# Side-chain swaps in a nanobody against a septum formation-related protein

A helix-borne tyrosine, with acidic residues all around it, marked the binding site on this septum formation-related domain-containing protein from Actinomycetes. The sequence used may be only one domain of the protein.

Target sequence: MSLPLPRRLALAAAVATLAGGLSGCSLLPLGNNTSAFTMEVGQCVQVPDGDRVSRFETTECTAEHDAEVFHILKLTDSELPPESDLKEKAGNECADAFEGYIGTAYEESSLDIYTTYPTKTTWAIGDREVVCMATPLDHSKLTSSVKDSGM

Starting nanobody, numbered sequentially like the target: EVQLVESGGGLVEAGGSLRLSCVASGLTFSRYSMAWFRQVPGQEREFVSHISNTGRSIYYADSVKGRFTISRDNAKNAMYLQMNELKPDDTAVYYCAALFGLGFRGLRPNDYTFWGQGTQVTVSS

Predicted structure:
Amino acid sequence: MSLPLPRRLALAAAVATLAGGLSGCSLLPLGNNTSAFTMEVGQCVQVPDGDRVSRFETTECTAEHDAEVFHILKLTDSELPPESDLKEKAGNECADAFEGYIGTAYEESSLDIYTTYPTKTTWAIGDREVVCMATPLDHSKLTSSVKDSGM
Amino acid sequence: EVQLVESGGGLVEAGGSLRLSCVASGLTFSRYSMAWFRQVPGQEREFVSHISNTGRSIYYADSVKGRFTISRDNAKNAMYLQMNELKPDDTAVYYCAALFGLGFRGLRPNDYTFWGQGTQVTVSS
């Protein structure tokens, strides 16, 4: 009685195909990219051109890269704060965390800070993160981690 | 309350010079990048020049390179724009603006959090 089930479907189980396999990542627009609200401290990234940055391409810190994540603040507000408050909070949080990661006070560093924070759109889908990234003042590429670099 | 107050605008003949000042209060000035923007009525604000919090990174719009010099004095909470070789096309309201960090580029008005009220510069031909 058991036609061993329709092997037929089993193959379709190429399921994994949803897997689309070529890598699960290729089914997402991001591939090996990371969105702003899935970042981790120590990640080295390329920063895309444009006004809205919703994802970053991660790289090895020994490869050329634009920025390194040095701090992340999880917002606990019930509603998205006004943008001006969010910008100010993000700036202060990132500046306060900078020396502990880099080894030089922000005001004396050859690095600057690039921040991202939730927008109305990303907040609606669960984004609660302020991401602090270090990037060279002169817009050159980094080729190593800036952690404890004294830069 | 953050305040940025521009001064030094006025009327000058073409080829002349002016020095604009922007004095800031209510913020930790040495943590902010600063910029000058200018605006002609009916047009969008135009980037003029930017200076990083340390003063070690400076940008100019192509239209002012070689004629304008931005500087800052963090001990005085002040930023300056020395404007030489002024042209009638430099006539505008000049705004001081402050941004925490560079926002990666720091060239767009929407990157900036705090703005001054502006000072009028008029260059007669």

All structures were predicted by computation, and all outcomes were calculated from their interfaces rather than measured. Each step swapped nanobody residues in the running best and was compared with it.

## Step 1: Asn110Asp

Asn110Asp in CDR3 was predicted to diminish binding sharply. The binder's Asn110 had hydrogen-bonded to target Lys87 through its backbone, whereas the variant could not be placed reliably. A backbone bond needs no particular side chain, so this contact did not explain the loss.

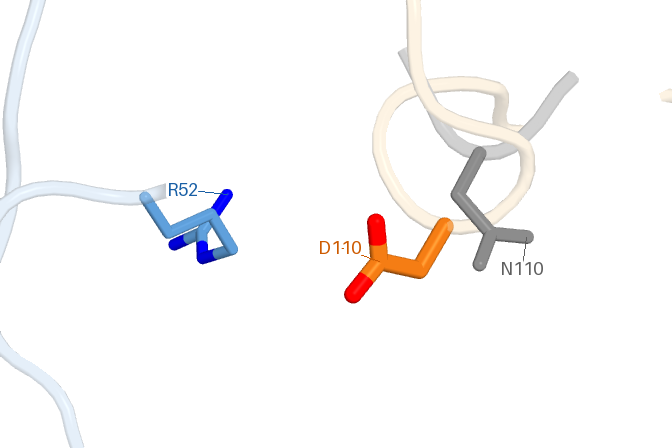
Asn110Asp near target Arg52, with the old side chain gray, the new one orange and target residues blue. Dashes in these pictures mark polar contacts in a single prediction; the text goes by what most predictions agree on, which may be fewer bonds.

## Step 2: Asn53His

Asn53His in CDR2 gave a predicted gain and became the running best. Asparagine had simply rested against target Tyr106. Histidine kept that contact, hydrogen-bonded to the tyrosine's backbone and reached target Asp112. Its ring, both flat and polar, probably suited this aromatic and acidic patch.

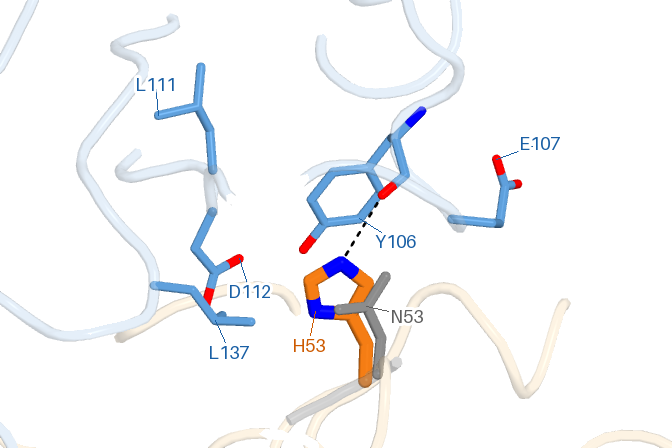
Asn53His with target Tyr106, Asp112 and Leu137.

## Step 3: Gly101Asp

With Gly101Asp in CDR3, predicted binding was far weaker. The glycine had grazed target Tyr106, Asp112 and Ile113, and the variant had no dependable placement. A carboxylate here may have been crowded, repelled by Asp112, or both.

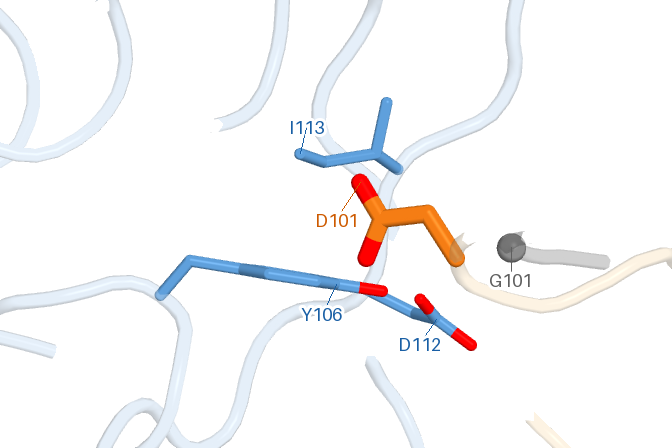
Gly101Asp laid onto the earlier pose, beside target Tyr106, Asp112 and Ile113.

## Step 4: Ser30Leu + Phe104Leu + Asn110Ser + Phe114Arg

Predicted affinity fell with Ser30Leu + Phe104Leu + Asn110Ser + Phe114Arg. In CDR1, Leu30 touched target Glu107 as serine had. In CDR3, Leu104 found target Gly50, Asp51 and Tyr114, where phenylalanine had made no lasting contact, and Ser110 bonded to target Lys87 through its backbone. The binder's Arg114 formed a salt bridge with target Glu88, and its Tyr32 hydrogen-bonded to the same residue. These added contacts left the loss unexplained.

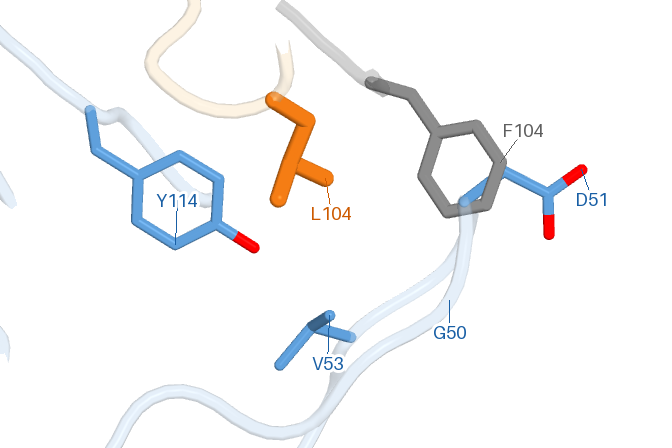
Phe104Leu with target Gly50, Asp51 and Tyr114, the old binder laid onto the new pose.

## Step 5: Thr54Asn

Thr54Asn in CDR2 was predicted to boost binding and was carried forward. Threonine had leaned on target Leu137, while asparagine hydrogen-bonded to the backbone of target Ser109. The binder's His53 also gained a bond to the side chain of target Tyr106. The longer amide probably reached backbone that threonine could not.

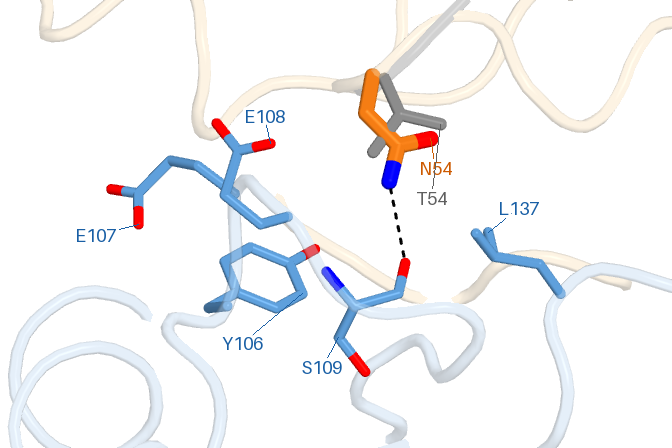
Thr54Asn with target Tyr106, Ser109 and Leu137.

## Step 6: Arg31Ile + Arg56His + Phe100Tyr + Arg105His

Arg31Ile + Arg56His + Phe100Tyr + Arg105His brought a large predicted loss, and no credible complex emerged. The binder's Arg31 had formed salt bridges with target Asp96 and Glu107, while Arg56 and Arg105 had bonded to target backbone. Its Phe100 had lain against target Gly91, Ala95, Tyr106 and Ile113. Withdrawing so much positive charge from an acidic site was a plausible cause, though no swap was isolated.

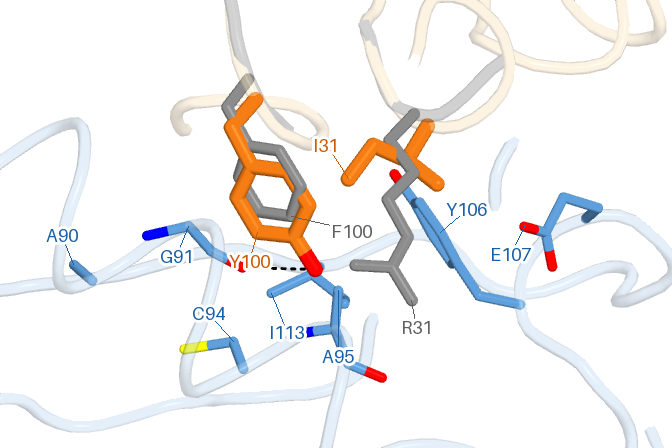
Phe100Tyr and Arg31Ile with target Gly91, Ala95, Tyr106 and Glu107.

## Step 7: Arg56Ser

Arg56Ser in CDR2 made predicted binding weaker. Arginine had hydrogen-bonded to the backbone of target Glu108 and lain along target Leu137, which serine only brushed. CDR3 also lost contacts with target Pro48, Asp112 and His139, although binder Thr113 gained one with target Lys87. Serine was probably too short to brace this edge of the interface.

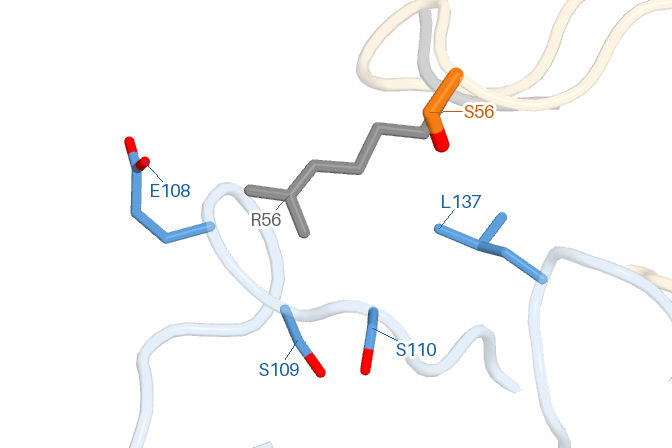
Arg56Ser with target Glu108, Ser109 and Leu137.

## Step 8: Ser57Met + Tyr59Arg + Gly101Phe + Gly103Asn

Predicted affinity dropped steeply with Ser57Met + Tyr59Arg + Gly101Phe + Gly103Asn. In CDR2, Met57 traded a hydrogen bond to the backbone of target Leu137 for contact with Asp138, and Arg59 lost the tyrosine's bond to target His139. In CDR3, Phe101 merely skimmed target Ile113, and Asn103 met target Tyr114 in place of a backbone bond to Asp112. Replacing the glycines may have distorted the loop, but the CDR2 swaps could equally have been responsible.

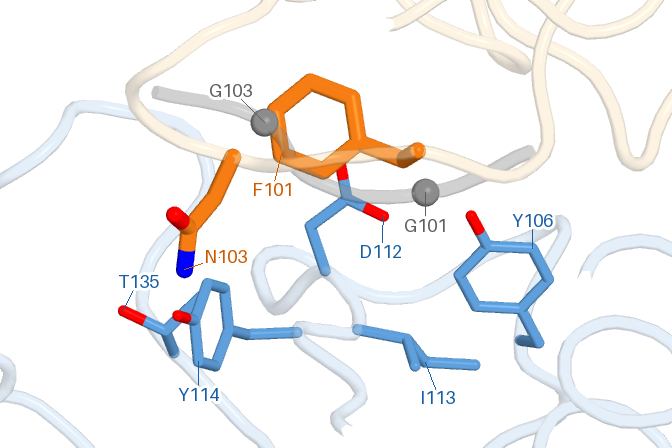
Gly101Phe and Gly103Asn with target Asp112, Ile113 and Tyr114.

## Step 9: Ile58Thr + Leu99Ala + Arg105Gly + Thr113Ile

Ile58Thr + Leu99Ala + Arg105Gly + Thr113Ile produced a predicted gain and became the running best. Binder positions 58 and 99 made no lasting target contact before or after. Gly105 gave up arginine's bonds to the backbone of target Pro48 and Gly50, while the binder's Ile113 settled against target Lys87 and Glu88, improving on threonine's glancing contact.

Elsewhere, binder Phe104 gained target Asp66 and Tyr114, binder Phe100 shifted from target Ala95 to Asn92, and binder Tyr59 let go of target His139. Better CDR3 packing may have outweighed the lost bonds, but no single swap could be credited.

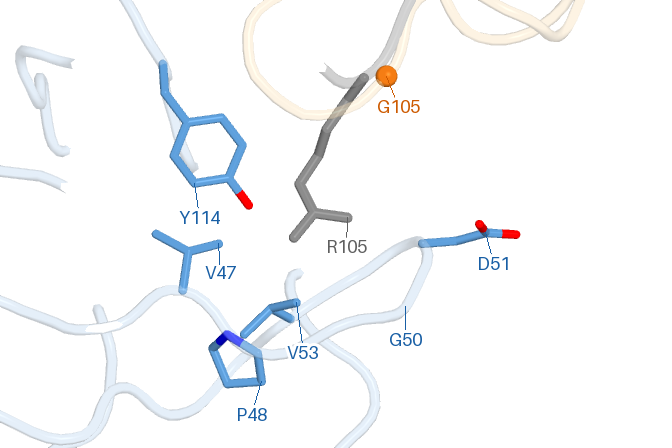
Arg105Gly with target Pro48, Gly50 and Tyr114.

## Step 10: Gly101Glu

Gly101Glu was predicted to diminish binding. Glutamate made only faint contact with target Asp112 and Ile113, and the neighbouring binder Leu102 lost its backbone hydrogen bond to Asp112. The side chain apparently disturbed the loop while adding nothing useful.

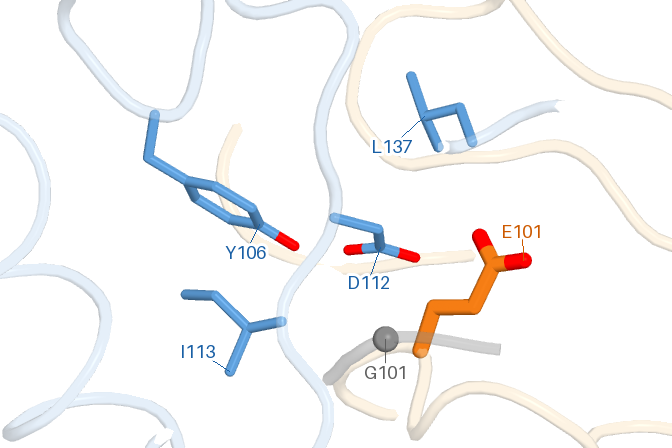
Gly101Glu with target Tyr106, Asp112 and Ile113.

## Step 11: Gly101Ser

Gly101Ser led to a predicted loss. Serine hydrogen-bonded to target Tyr106 and Asp112, but binder Leu102 again lost its backbone bond, and binder Phe100 moved from target Asn92 toward Ala95 and Tyr106. Since even a small neutral residue fared worse, the loop probably relied on glycine's compactness or backbone freedom.

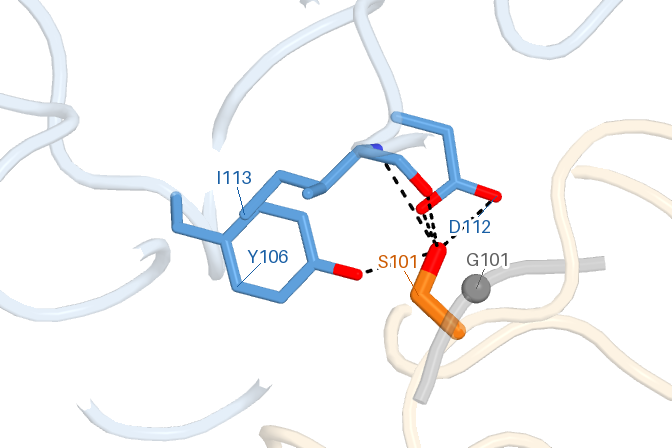
Gly101Ser with target Tyr106, Asp112 and Ile113.

## Step 12: His53Trp + Leu102Ser + Phe104Arg + Ile113Val

Predicted binding was much weaker with His53Trp + Leu102Ser + Phe104Arg + Ile113Val, and the variant's position on the target was uncertain. The swaps altered the binder's hydrogen-bonding partner for target Tyr106 and trimmed two aliphatic side chains in CDR3. They also put a charge where binder Phe104 had covered target Val47, Asp66, Tyr114 and Thr135. Excess bulk at position 53 or lost CDR3 packing could each have contributed.

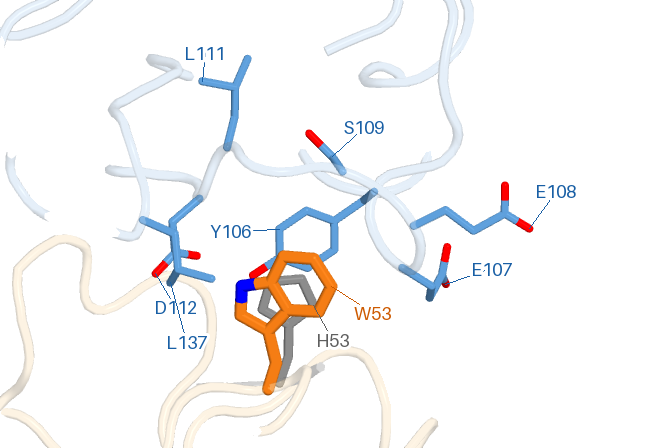
His53Trp with target Tyr106, Asp112 and Leu137.

## Step 13: Phe100Ile + Leu102Asn + Leu107Arg + Asn110Asp

Phe100Ile + Leu102Asn + Leu107Arg + Asn110Asp left predicted affinity about level and was not kept. Binder Ile100 preserved the contacts with target Gly91 and Asn92, and Arg107, like leucine, had no lasting target partner. Binder Asn102 and Gly103 paired backbone to backbone with target Ile113, replacing the bond to Asp112. Binder Asp110 retained the backbone bond to target Lys87, so the effect of this swap in step 1 seemed to depend on context.

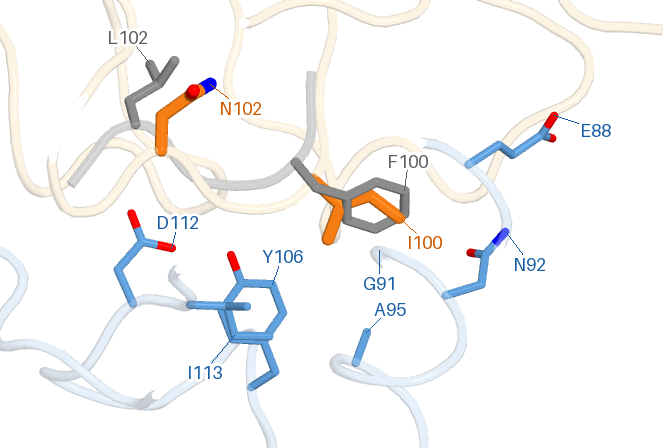
Phe100Ile and Leu102Asn with target Gly91, Asn92, Asp112 and Ile113.

## Step 14: Asn110Tyr

Asn110Tyr scarcely changed predicted binding, and the running best stood. Tyrosine kept the backbone bond to target Lys87 and added contact with target Asp51. In this design, the position appeared to contribute mainly through its backbone.

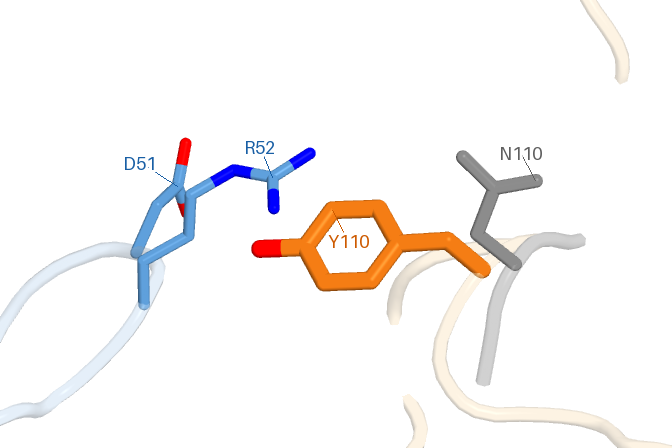
Asn110Tyr with target Asp51 and Arg52.

## Step 15: Arg108Tyr

Predicted affinity held steady with Arg108Tyr in CDR3, which was not adopted. Arginine had formed a salt bridge with target Asp51, whereas tyrosine made no persistent contact. The bridge evidently added little, perhaps because water competed for it.

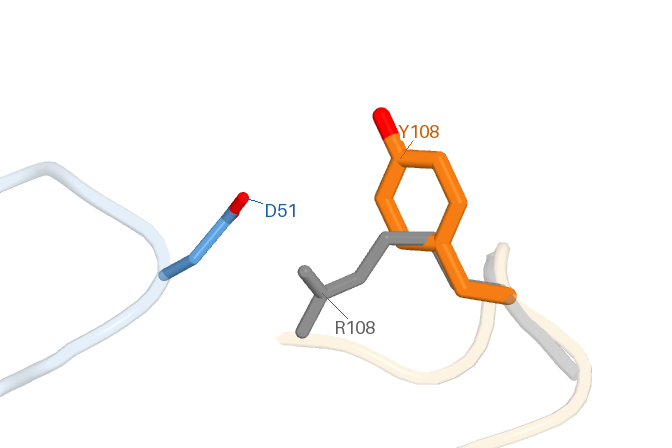
Arg108Tyr with target Asp51.

## Step 16: Tyr32Ser + His53Phe + Phe100Pro + Tyr112Ile

Tyr32Ser + His53Phe + Phe100Pro + Tyr112Ile was predicted to diminish binding greatly, leaving no trustworthy binding mode. The binder's Tyr32 and Tyr112 had only skirted the target. Its Phe53 could not reproduce histidine's hydrogen bonds to target Tyr106, and Pro100 may have bent CDR3 away from target Gly91 and Asn92. These possible causes could not be separated.

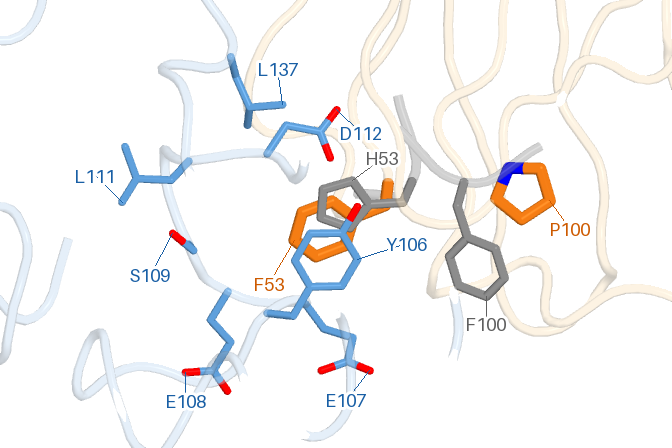
His53Phe and Phe100Pro, with target Tyr106, Asp112 and Leu137 drawn.

## Step 17: His53Asn + Leu102Asn + Arg108Asn + Ile113Met

A predicted loss followed His53Asn + Leu102Asn + Arg108Asn + Ile113Met. Binder Asn53 touched target Tyr106 without hydrogen-bonding to it. Binder Asn102 lost the backbone bond to target Asp112, though neighbouring Gly103 gained one. Binder Asn108 gave up the salt bridge to target Asp51, and Met113 kept the contacts with target Lys87 and Glu88. Given step 2, reverting His53 was the likeliest cause.

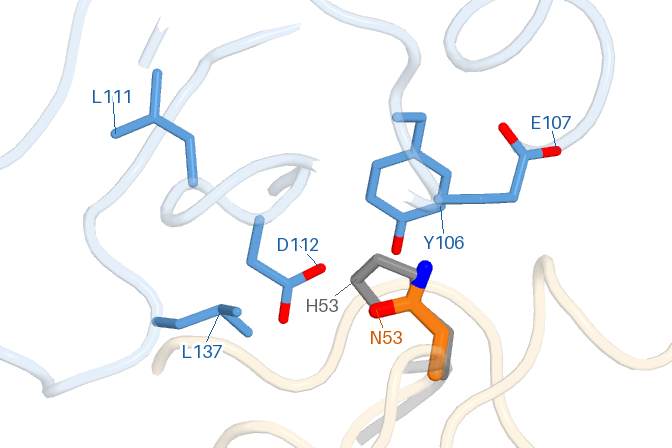
His53Asn with target Tyr106, Asp112 and Leu137.

## The final design

The best design overall came from step 9 and carried Asn53His + Thr54Asn + Ile58Thr + Leu99Ala + Arg105Gly + Thr113Ile. Its interface was modelled with confidence, and its predicted binding was far stronger than that of the starting nanobody.

Final sequence: EVQLVESGGGLVEAGGSLRLSCVASGLTFSRYSMAWFRQVPGQEREFVSHISHNGRSTYYADSVKGRFTISRDNAKNAMYLQMNELKPDDTAVYYCAAAFGLGFGGLRPNDYIFWGQGTQVTVSS

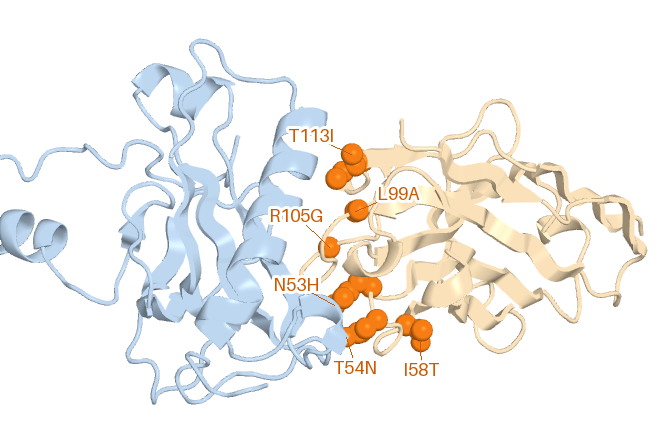
The final complex, with the target pale blue, the binder pale orange and side chains that differ from the start as orange spheres.

## What the predictions favored

The predictions favored a CDR2 that hydrogen-bonded to target Tyr106 and the backbone just beyond it. Single swaps supported histidine at binder position 53, asparagine at 54 and the long arginine at 56. Binder Arg31 supplied positive charge for target Asp96 and Glu107, though it was never tested alone.

In CDR3, they favored glycine at 101, with the adjacent backbone bonded to target Asp112 or Ile113. Hydrophobic side chains at binder positions 100, 104 and 113 lay against target Gly91 and Asn92, Val47 and Tyr114, and Lys87 and Glu88 respectively, but the evidence for them came from combined swaps. Binder positions 108 and 110 were more permissive in the final design.

The clearest things to avoid were a side chain at binder position 101, a short residue at 56 and the loss of histidine's hydrogen bonds at 53. Added contacts alone did not ensure a predicted gain, particularly when they came at the cost of an existing backbone bond.